# Exploring a minibinder's interface with a bacterial reductase

The target is 2-hydroxy-3-oxopropionate reductase from Moorella humiferrea, possibly just one domain of the enzyme.

Target sequence: MKFGFIGLGKMGGGLARNLIRSGYEVKLYDLNPAAIEASLKVGGKKADSAAEAASDVDALFTSLPLPQDLKNLLLGENGLYNVMKVGSTLIDVSTIVTLPRFVGHRVKSV

The binder is a 79-residue miniprotein.

Starting sequence: SLNFTIEDLKKGPSPERLEEMFEQIKAYAAKSKNPDLIYVVKNADIQYKQLPPEERNKFLEAFLPAVYGPVMDDIEANQ

This is the structural model for those sequences.
């Protein structure tokens, strides 16, 4: 099983490192390149873009600061829903003040 | 306090076994003093329940390996 992980702050970084230590392939992307360093050190793979992190994966994890960041990332002509392969799943673990309306998004076939 | 390991998850458990594993994770998280763990697991349950039934097993196959380590760390920290 191959994973993409976008957002490697406190929560996302912890989950990603546990996947890597468990022997899974994990592609890592964050707008801040320093955020992925700890996960690279334990065997994660660097992605140069969100699209690369989301390409050819079975699951994509997102851990983003704001609900609108998730919308912007996934939707639109160049959004990640158009990049993710058919049958893959999205798991959003973003931190929030309240439960976000975007929890439970799934990827459908193109 | 979990009756499974990361190796059990890697074996591709049955849908029924994945659900049992998720119930154990939810039961532990509900008693945890770690608010991040409570939050992550509660939000995962909401996402799971919003999925069509045919997509739920794929969700668990991805989520359970990611949360297994944090759950075990929390168990060890509180023993």
């Amino acid at each position: 099983m191959k994973f993409g992980f976008i957002g490697l702050g406190k929560m996302g970084g912890g989950l990603a490192r546990n996947l890597i230590r468990s022997g899974y392939e994990v592609k890592l992307y964050d707008l801040n390149p320093a955020a992925i360093e700890a996960s690279l050190k334990v065997g994660g793979k660097k992605a140069d873009s969100a699209a690369e992190a989301a390409s050819d994966v079975d699951a994509l994890f997102t851990s983003l600061p704001l609900p609108q960041d998730l919308k912007n990332l996934l939707l639109g002509e160049n959004g990640l829903y158009n990049v993710m392969k058919v049958g893959s799943t999205l798991i959003d673990v973003s931190t929030i003040v309240t439960l976000p309306r975007f929890v439970g998004h799934r990827v459908k076939s193109v | 306090s979990l009756n499974f390991t990361i190796e059990d998850l890697k074996k591709g458990p049955s849908p029924e076994r994945l659900e049992e594993m998720f119930e154990q994770i939810k039961a532990y998280a509900a008693k945890s003093k770690n608010p991040d763990l409570i939050y992550v697991v509660k939000n995962a349950d909401i996402q799971y329940k919003q999925l069509p039934p045919e997509e739920r097993n794929k969700f668990l196959e991805a989520f359970l390996p990611a949360v297994y380590g944090p759950v075990m760390d929390d168990i060890e920290a509180n023993q």

The site spans a target helix bearing Met11, Asn18, Leu19 and Ser22, hydrophobic strand residues such as Phe3, Phe61 and Ile91, and nearby loops. The binder meets it mainly with its third and fourth helices.

All structures and effects here are computed by comparing predicted interfaces, and none is measured. Each step edits the incumbent, the best design so far.

## Step 1: Ala66Leu and Val67Thr

With Ala66Leu and Val67Thr, predicted binding appears unaffected. In helix 4, Leu66 keeps alanine's contacts with target Leu19 and Phe61 and adds Leu15, which Thr67 no longer brushes. Losses elsewhere, including binder Gln47's hydrogen bond to the target Asp92 backbone, may offset the extra packing. Neither edit is kept.

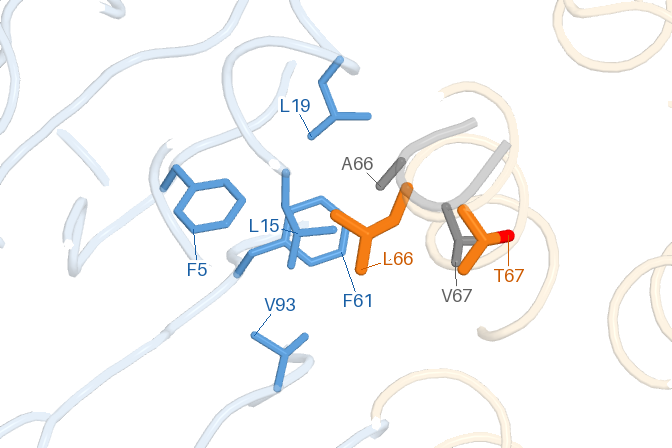
Ala66Leu and Val67Thr near target Leu15, Leu19 and Phe61, with old side chains gray, new ones orange and target residues blue. The close-ups each come from a single predicted structure, whose polar contacts are dashed; the text follows the consensus of the predictions, so the two can differ.

## Step 2: Gly69Pro

Relative to the incumbent, Gly69Pro makes a better predicted binder. Glycine grazes target Asn18, while proline has no steady contact. Nearby, binder Ala66 gains a backbone hydrogen bond to Asn18 and Pro65 reaches target Leu19, though Pro70 leaves Asn18. Proline's rigid ring may help indirectly by shaping helix 4. The edit is carried forward.

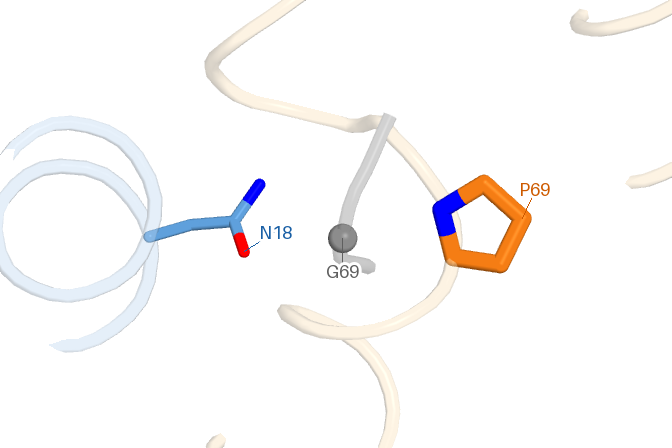
Gly69Pro beside target Asn18.

## Step 3: Val40Phe and Asp74Phe

The sequence containing Val40Phe and Asp74Phe is predicted to bind more loosely. In helix 3, Phe40 retains target Leu15 and Val93 but loses Met11. In helix 4, Phe74 trades salt bridges with target Arg17 and Arg21 for packing against Met11 and Leu15. The binder shifts, and Gln47 loses its backbone bond to the target. Crowding or lost charge pairing could be responsible, and both edits are dropped.

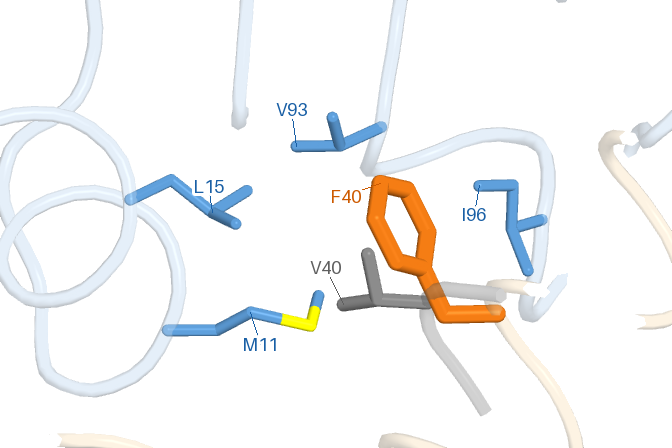
Val40Phe among target Met11, Leu15, Val93 and Ile96.

## Step 4: Asp36Ile

In the Asp36Ile variant, predicted recognition is far poorer than in the incumbent. This helix 3 position still touches target Met11, but isoleucine cannot form aspartate's salt bridge with target Lys10. Binder Asp74 also loses target Arg21. A branched hydrophobe may be ill suited to this charged edge, so Asp36 stays.

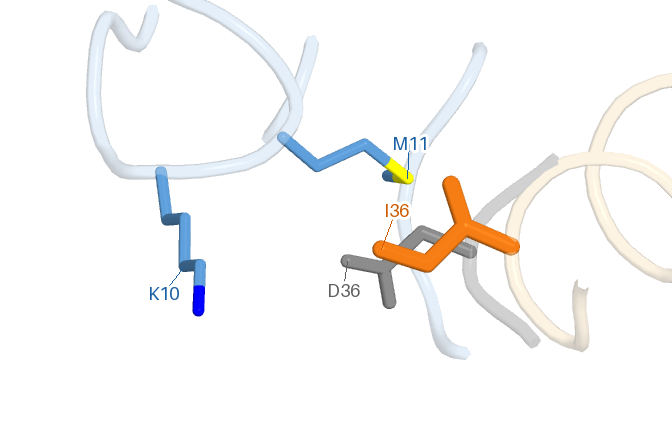
Asp36Ile beside target Lys10 and Met11.

## Step 5: Ala62Tyr

In the presence of Ala62Tyr, modelled binding appears unchanged. Alanine in helix 4 touches only target Phe3, whereas tyrosine also reaches Met1, Asp58, Ala59 and Thr89. Binder Ala66 meanwhile loses target Phe61. The ring evidently fits without adding a net benefit, and Ala62 remains.

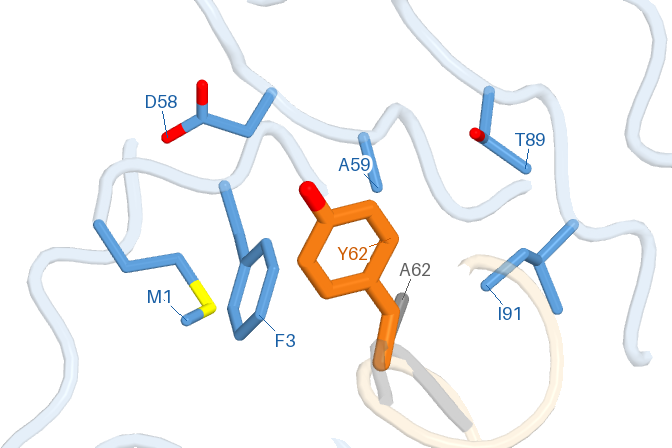
Ala62Tyr with target Met1, Phe3, Asp58, Ala59 and Thr89.

## Step 6: Glu55Arg

Compared with the incumbent, Glu55Arg improves predicted binding. In helix 4, glutamate's packing and hydrogen bond with target His105 give way to an arginine bond to the target Ser88 backbone. Arginine's long reach and hydrogen bond donors plausibly suit exposed carbonyls. Binder Asp36 loses its salt bridge here too, so that loss alone probably does not explain step 4. Arg55 joins the incumbent.

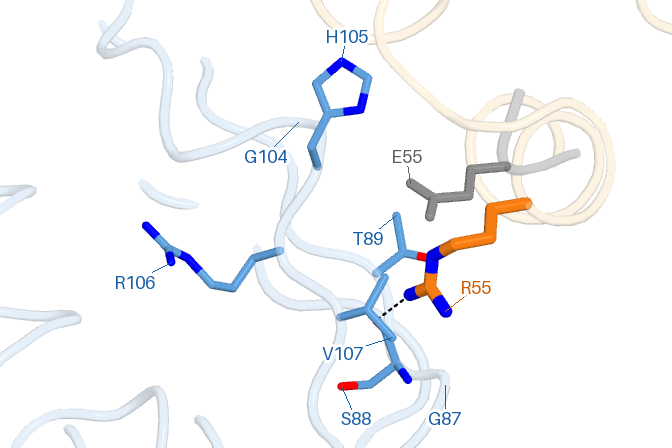
Glu55Arg near target Ser88, His105 and Arg106.

## Step 7: Lys42Arg and Pro70Thr

The sequence with Lys42Arg and Pro70Thr is expected to bind more tightly. Position 42 in helix 3 has no steady target contact before or after. In helix 4, Thr70 offers a hydroxyl that proline lacks and hydrogen bonds to target Asn18, against which binder Pro69 now rests. That bond is a plausible explanation, but neither edit is tested alone. Both are kept.

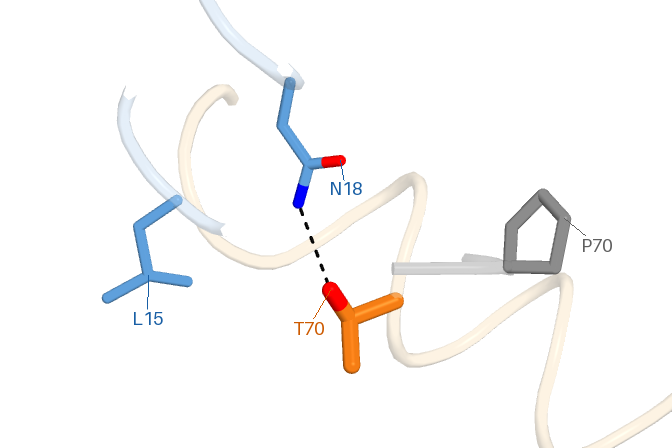
Pro70Thr beside target Leu15 and Asn18.

## Step 8: Tyr39His

In the Tyr39His variant, computed recognition matches the incumbent's. The smaller ring in helix 3 only skims target Thr95, where tyrosine sits against it. Binder Asn43 gains a hydrogen bond to the target Ile96 backbone, perhaps compensating. Tyr39 is retained.

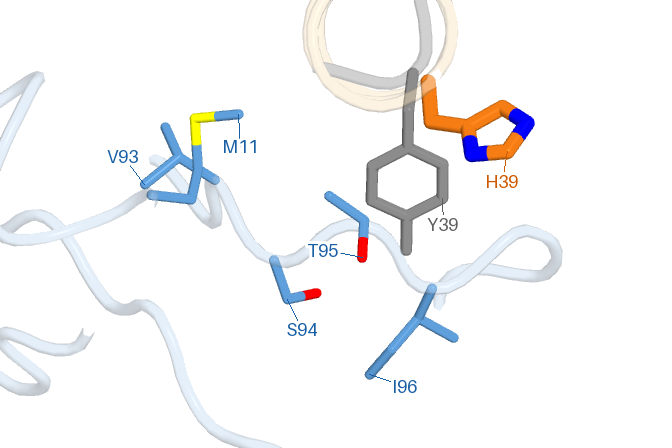
Tyr39His near target Thr95 and Ile96.

## Step 9: Glu61Asp

With Glu61Asp, predicted binding appears unaffected. The shorter acid in helix 4 settles against target Met1, which glutamate only grazes. The charge is the same and the contact seems peripheral. The incumbent stands.

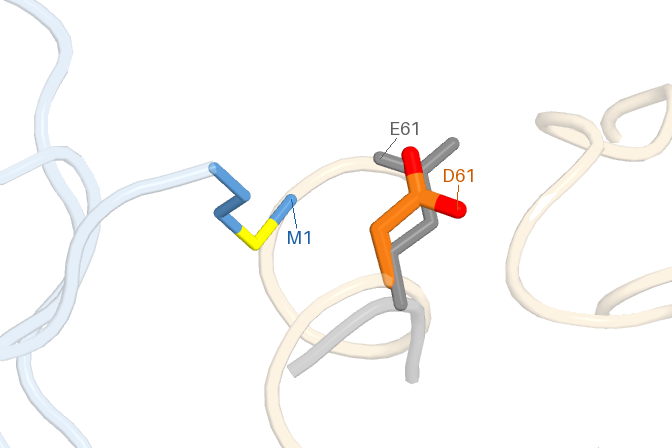
Glu61Asp beside target Met1.

## Step 10: Pro65Val

Relative to the incumbent, Pro65Val gives an equivalent predicted binder. Valine preserves proline's contacts from helix 4 to target Leu19 and Tyr24, suggesting that either compact hydrophobe serves. Pro65 stays.

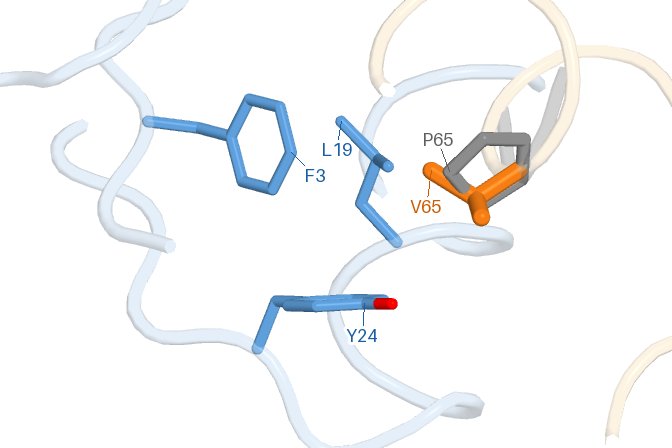
Pro65Val with target Phe3, Leu19 and Tyr24.

## Step 11: Leu51Tyr and Lys58Leu

The sequence containing Leu51Tyr and Lys58Leu is predicted to bind about as tightly as before. Loop residue 51 leaves target Gly104, touches His105 and hydrogen bonds to the Leu90 backbone. In helix 4, Leu58 gives up lysine's contact with target Asp58 and its bond to the Gly87 backbone, lying against Ser88 and Thr89 instead. Neither edit is adopted.

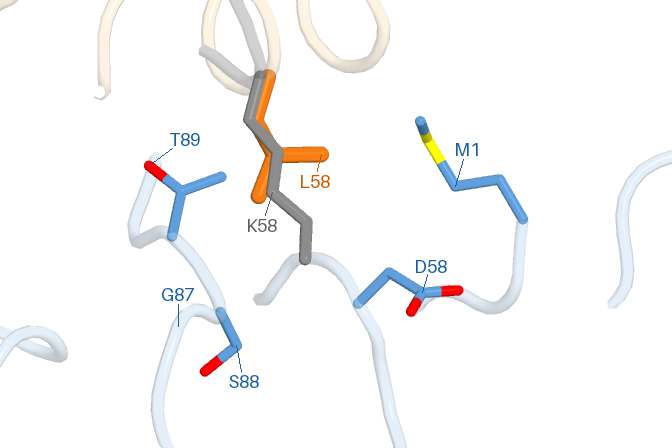
Lys58Leu near target Asp58, Gly87, Ser88 and Thr89.

## Step 12: Leu51Tyr

In the variant with Leu51Tyr alone, modelled recognition equals the incumbent's. Tyrosine again leaves target Gly104 and bonds to the Leu90 backbone, now touching Thr89. This suggests that step 11 conceals no large gain cancelled by its other edit. Leu51 remains.

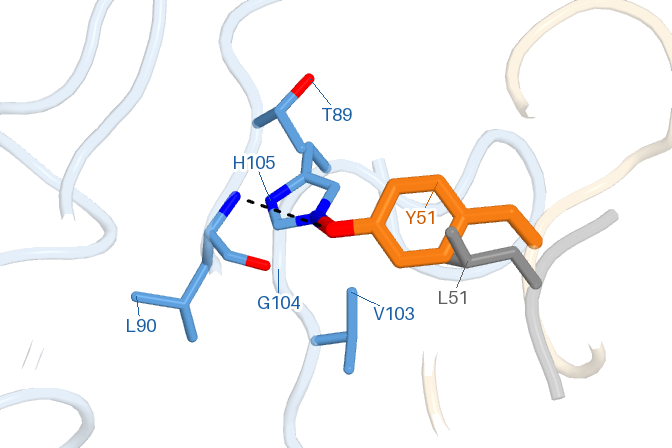
Leu51Tyr among target Thr89, Leu90, Gly104 and His105.

## Step 13: Pro65Tyr

In the presence of Pro65Tyr, predicted binding appears much the same. Tyrosine keeps target Tyr24 and exchanges Leu19 for Ser22. The ring seems to displace helix 1, as binder Ile6 and Lys10 lose their hold on that patch, while helix 3 gains contacts. The edit is set aside.

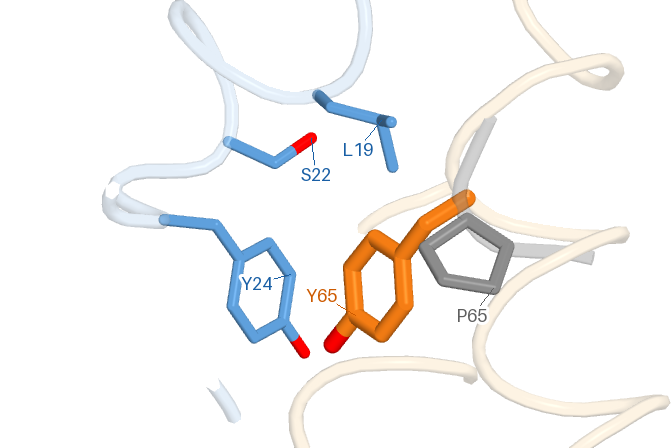
Pro65Tyr with target Leu19, Ser22 and Tyr24.

## Step 14: Gln50Lys and Val67Met

Against the incumbent, Gln50Lys and Val67Met yield a comparable predicted binder. In helix 3, Lys50 meets target Gly104, whereas glutamine brushes Pro100. In helix 4, the longer Met67 firms up valine's faint contact with target Leu15. The added packing brings no evident advantage, and neither edit is kept.

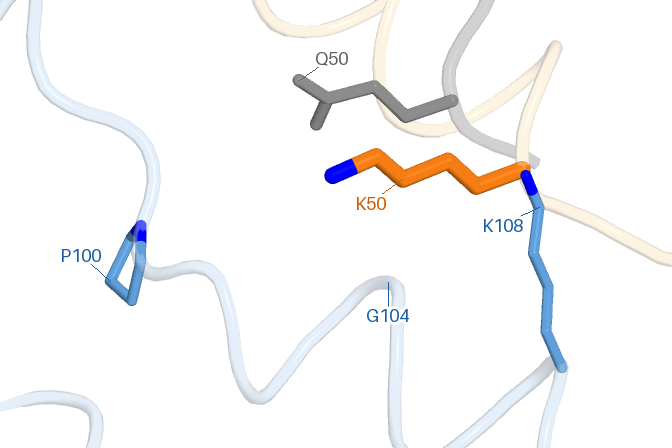
Gln50Lys near target Pro100, Gly104 and Lys108.

## Step 15: Arg55Leu

The sequence containing Arg55Leu is predicted to bind far more loosely. In the incumbent, arginine now hydrogen bonds to the target Arg106 backbone. Leucine's side chain cannot, and lies against target Phe3 instead. Since both glutamate and arginine make polar contacts here, this position probably helps locate the binder through hydrogen bonding. Arg55 stays.

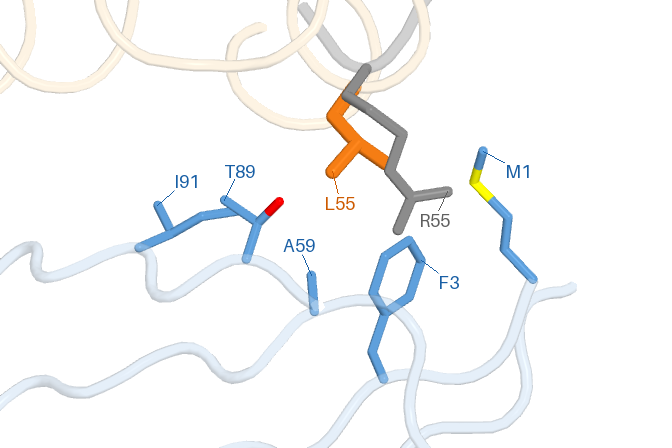
Arg55Leu near target Phe3, Thr89 and Ile91, with the old binder overlaid on the new pose.

## Step 16: Lys58Asn

In the Lys58Asn variant, computed recognition is on a par with the incumbent's. The shorter asparagine loses the target Asp58 contact and Gly87 backbone bond, only skimming Met1, Gly87 and Thr89. As in step 11, lysine's contacts look dispensable. The incumbent is unchanged.

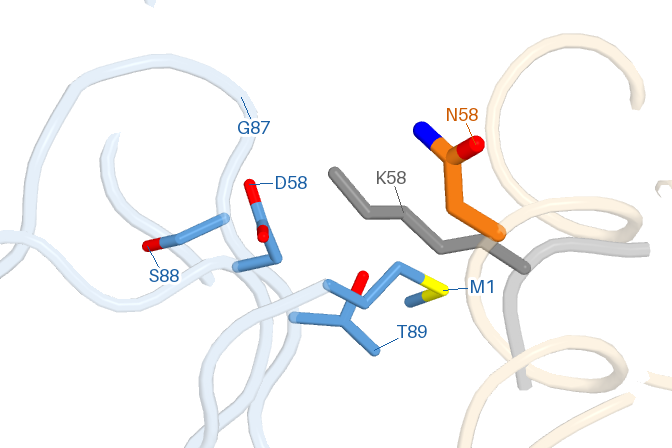
Lys58Asn near target Met1, Asp58, Gly87 and Thr89.

## Step 17: Thr70His

With Thr70His, predicted binding appears unaffected. Histidine preserves the hydrogen bond to target Asn18 and adds contact with Gly14 and Leu15. The shared bond may matter more than side chain size. Thr70 is retained.

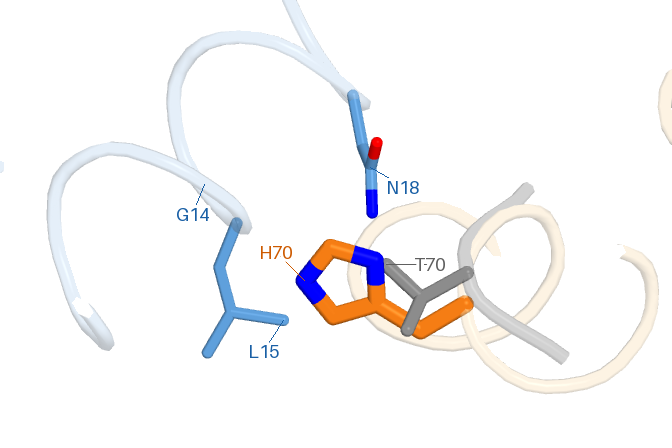
Thr70His with target Gly14, Leu15 and Asn18.

## What the target wants

The best design carries Lys42Arg, Glu55Arg, Gly69Pro and Pro70Thr. It is predicted to bind far better than the start, with a confidently modelled interface.

Final sequence: SLNFTIEDLKKGPSPERLEEMFEQIKAYAAKSKNPDLIYVVRNADIQYKQLPPERRNKFLEAFLPAVYPTVMDDIEANQ

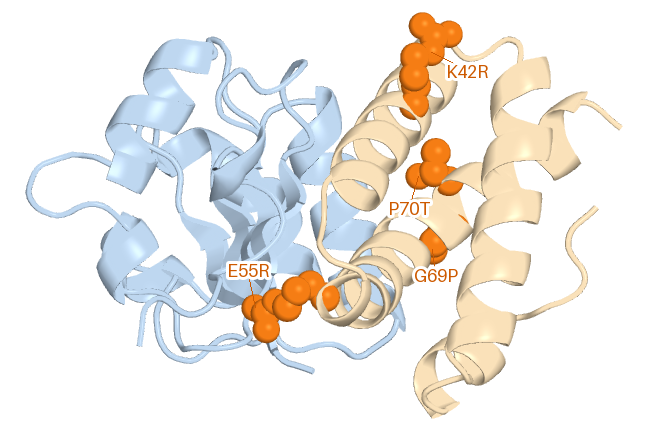
The final complex, with the target pale blue, the binder pale orange and changed side chains as orange spheres.

The predictions favor a hydrophobic center with polar anchors around it. Binder Phe59 and Phe63 cover target Ile91, Ala62 meets Phe3, Pro65 and Ala66 share Leu19, and Val40 touches Met11 and Val93. Binder Gln47 bonds to the target Asp92 backbone. Positions 47, 59 and 63 are never varied, so their importance is inferred from contacts alone.

Around that center, the models prefer arginine at binder position 55 to reach the target backbone, aspartate at 36, proline at 69 and probably a hydrogen bonding side chain at 70 facing target Asn18. Positions 39, 51, 58, 61, 62 and 65 tolerate the alternatives tried, and extra bulk at 51, 62 or 65 earns nothing. The changes to avoid are hydrophobic replacements at 36 or 55, which bring the largest predicted losses, and paired phenylalanines at 40 and 74.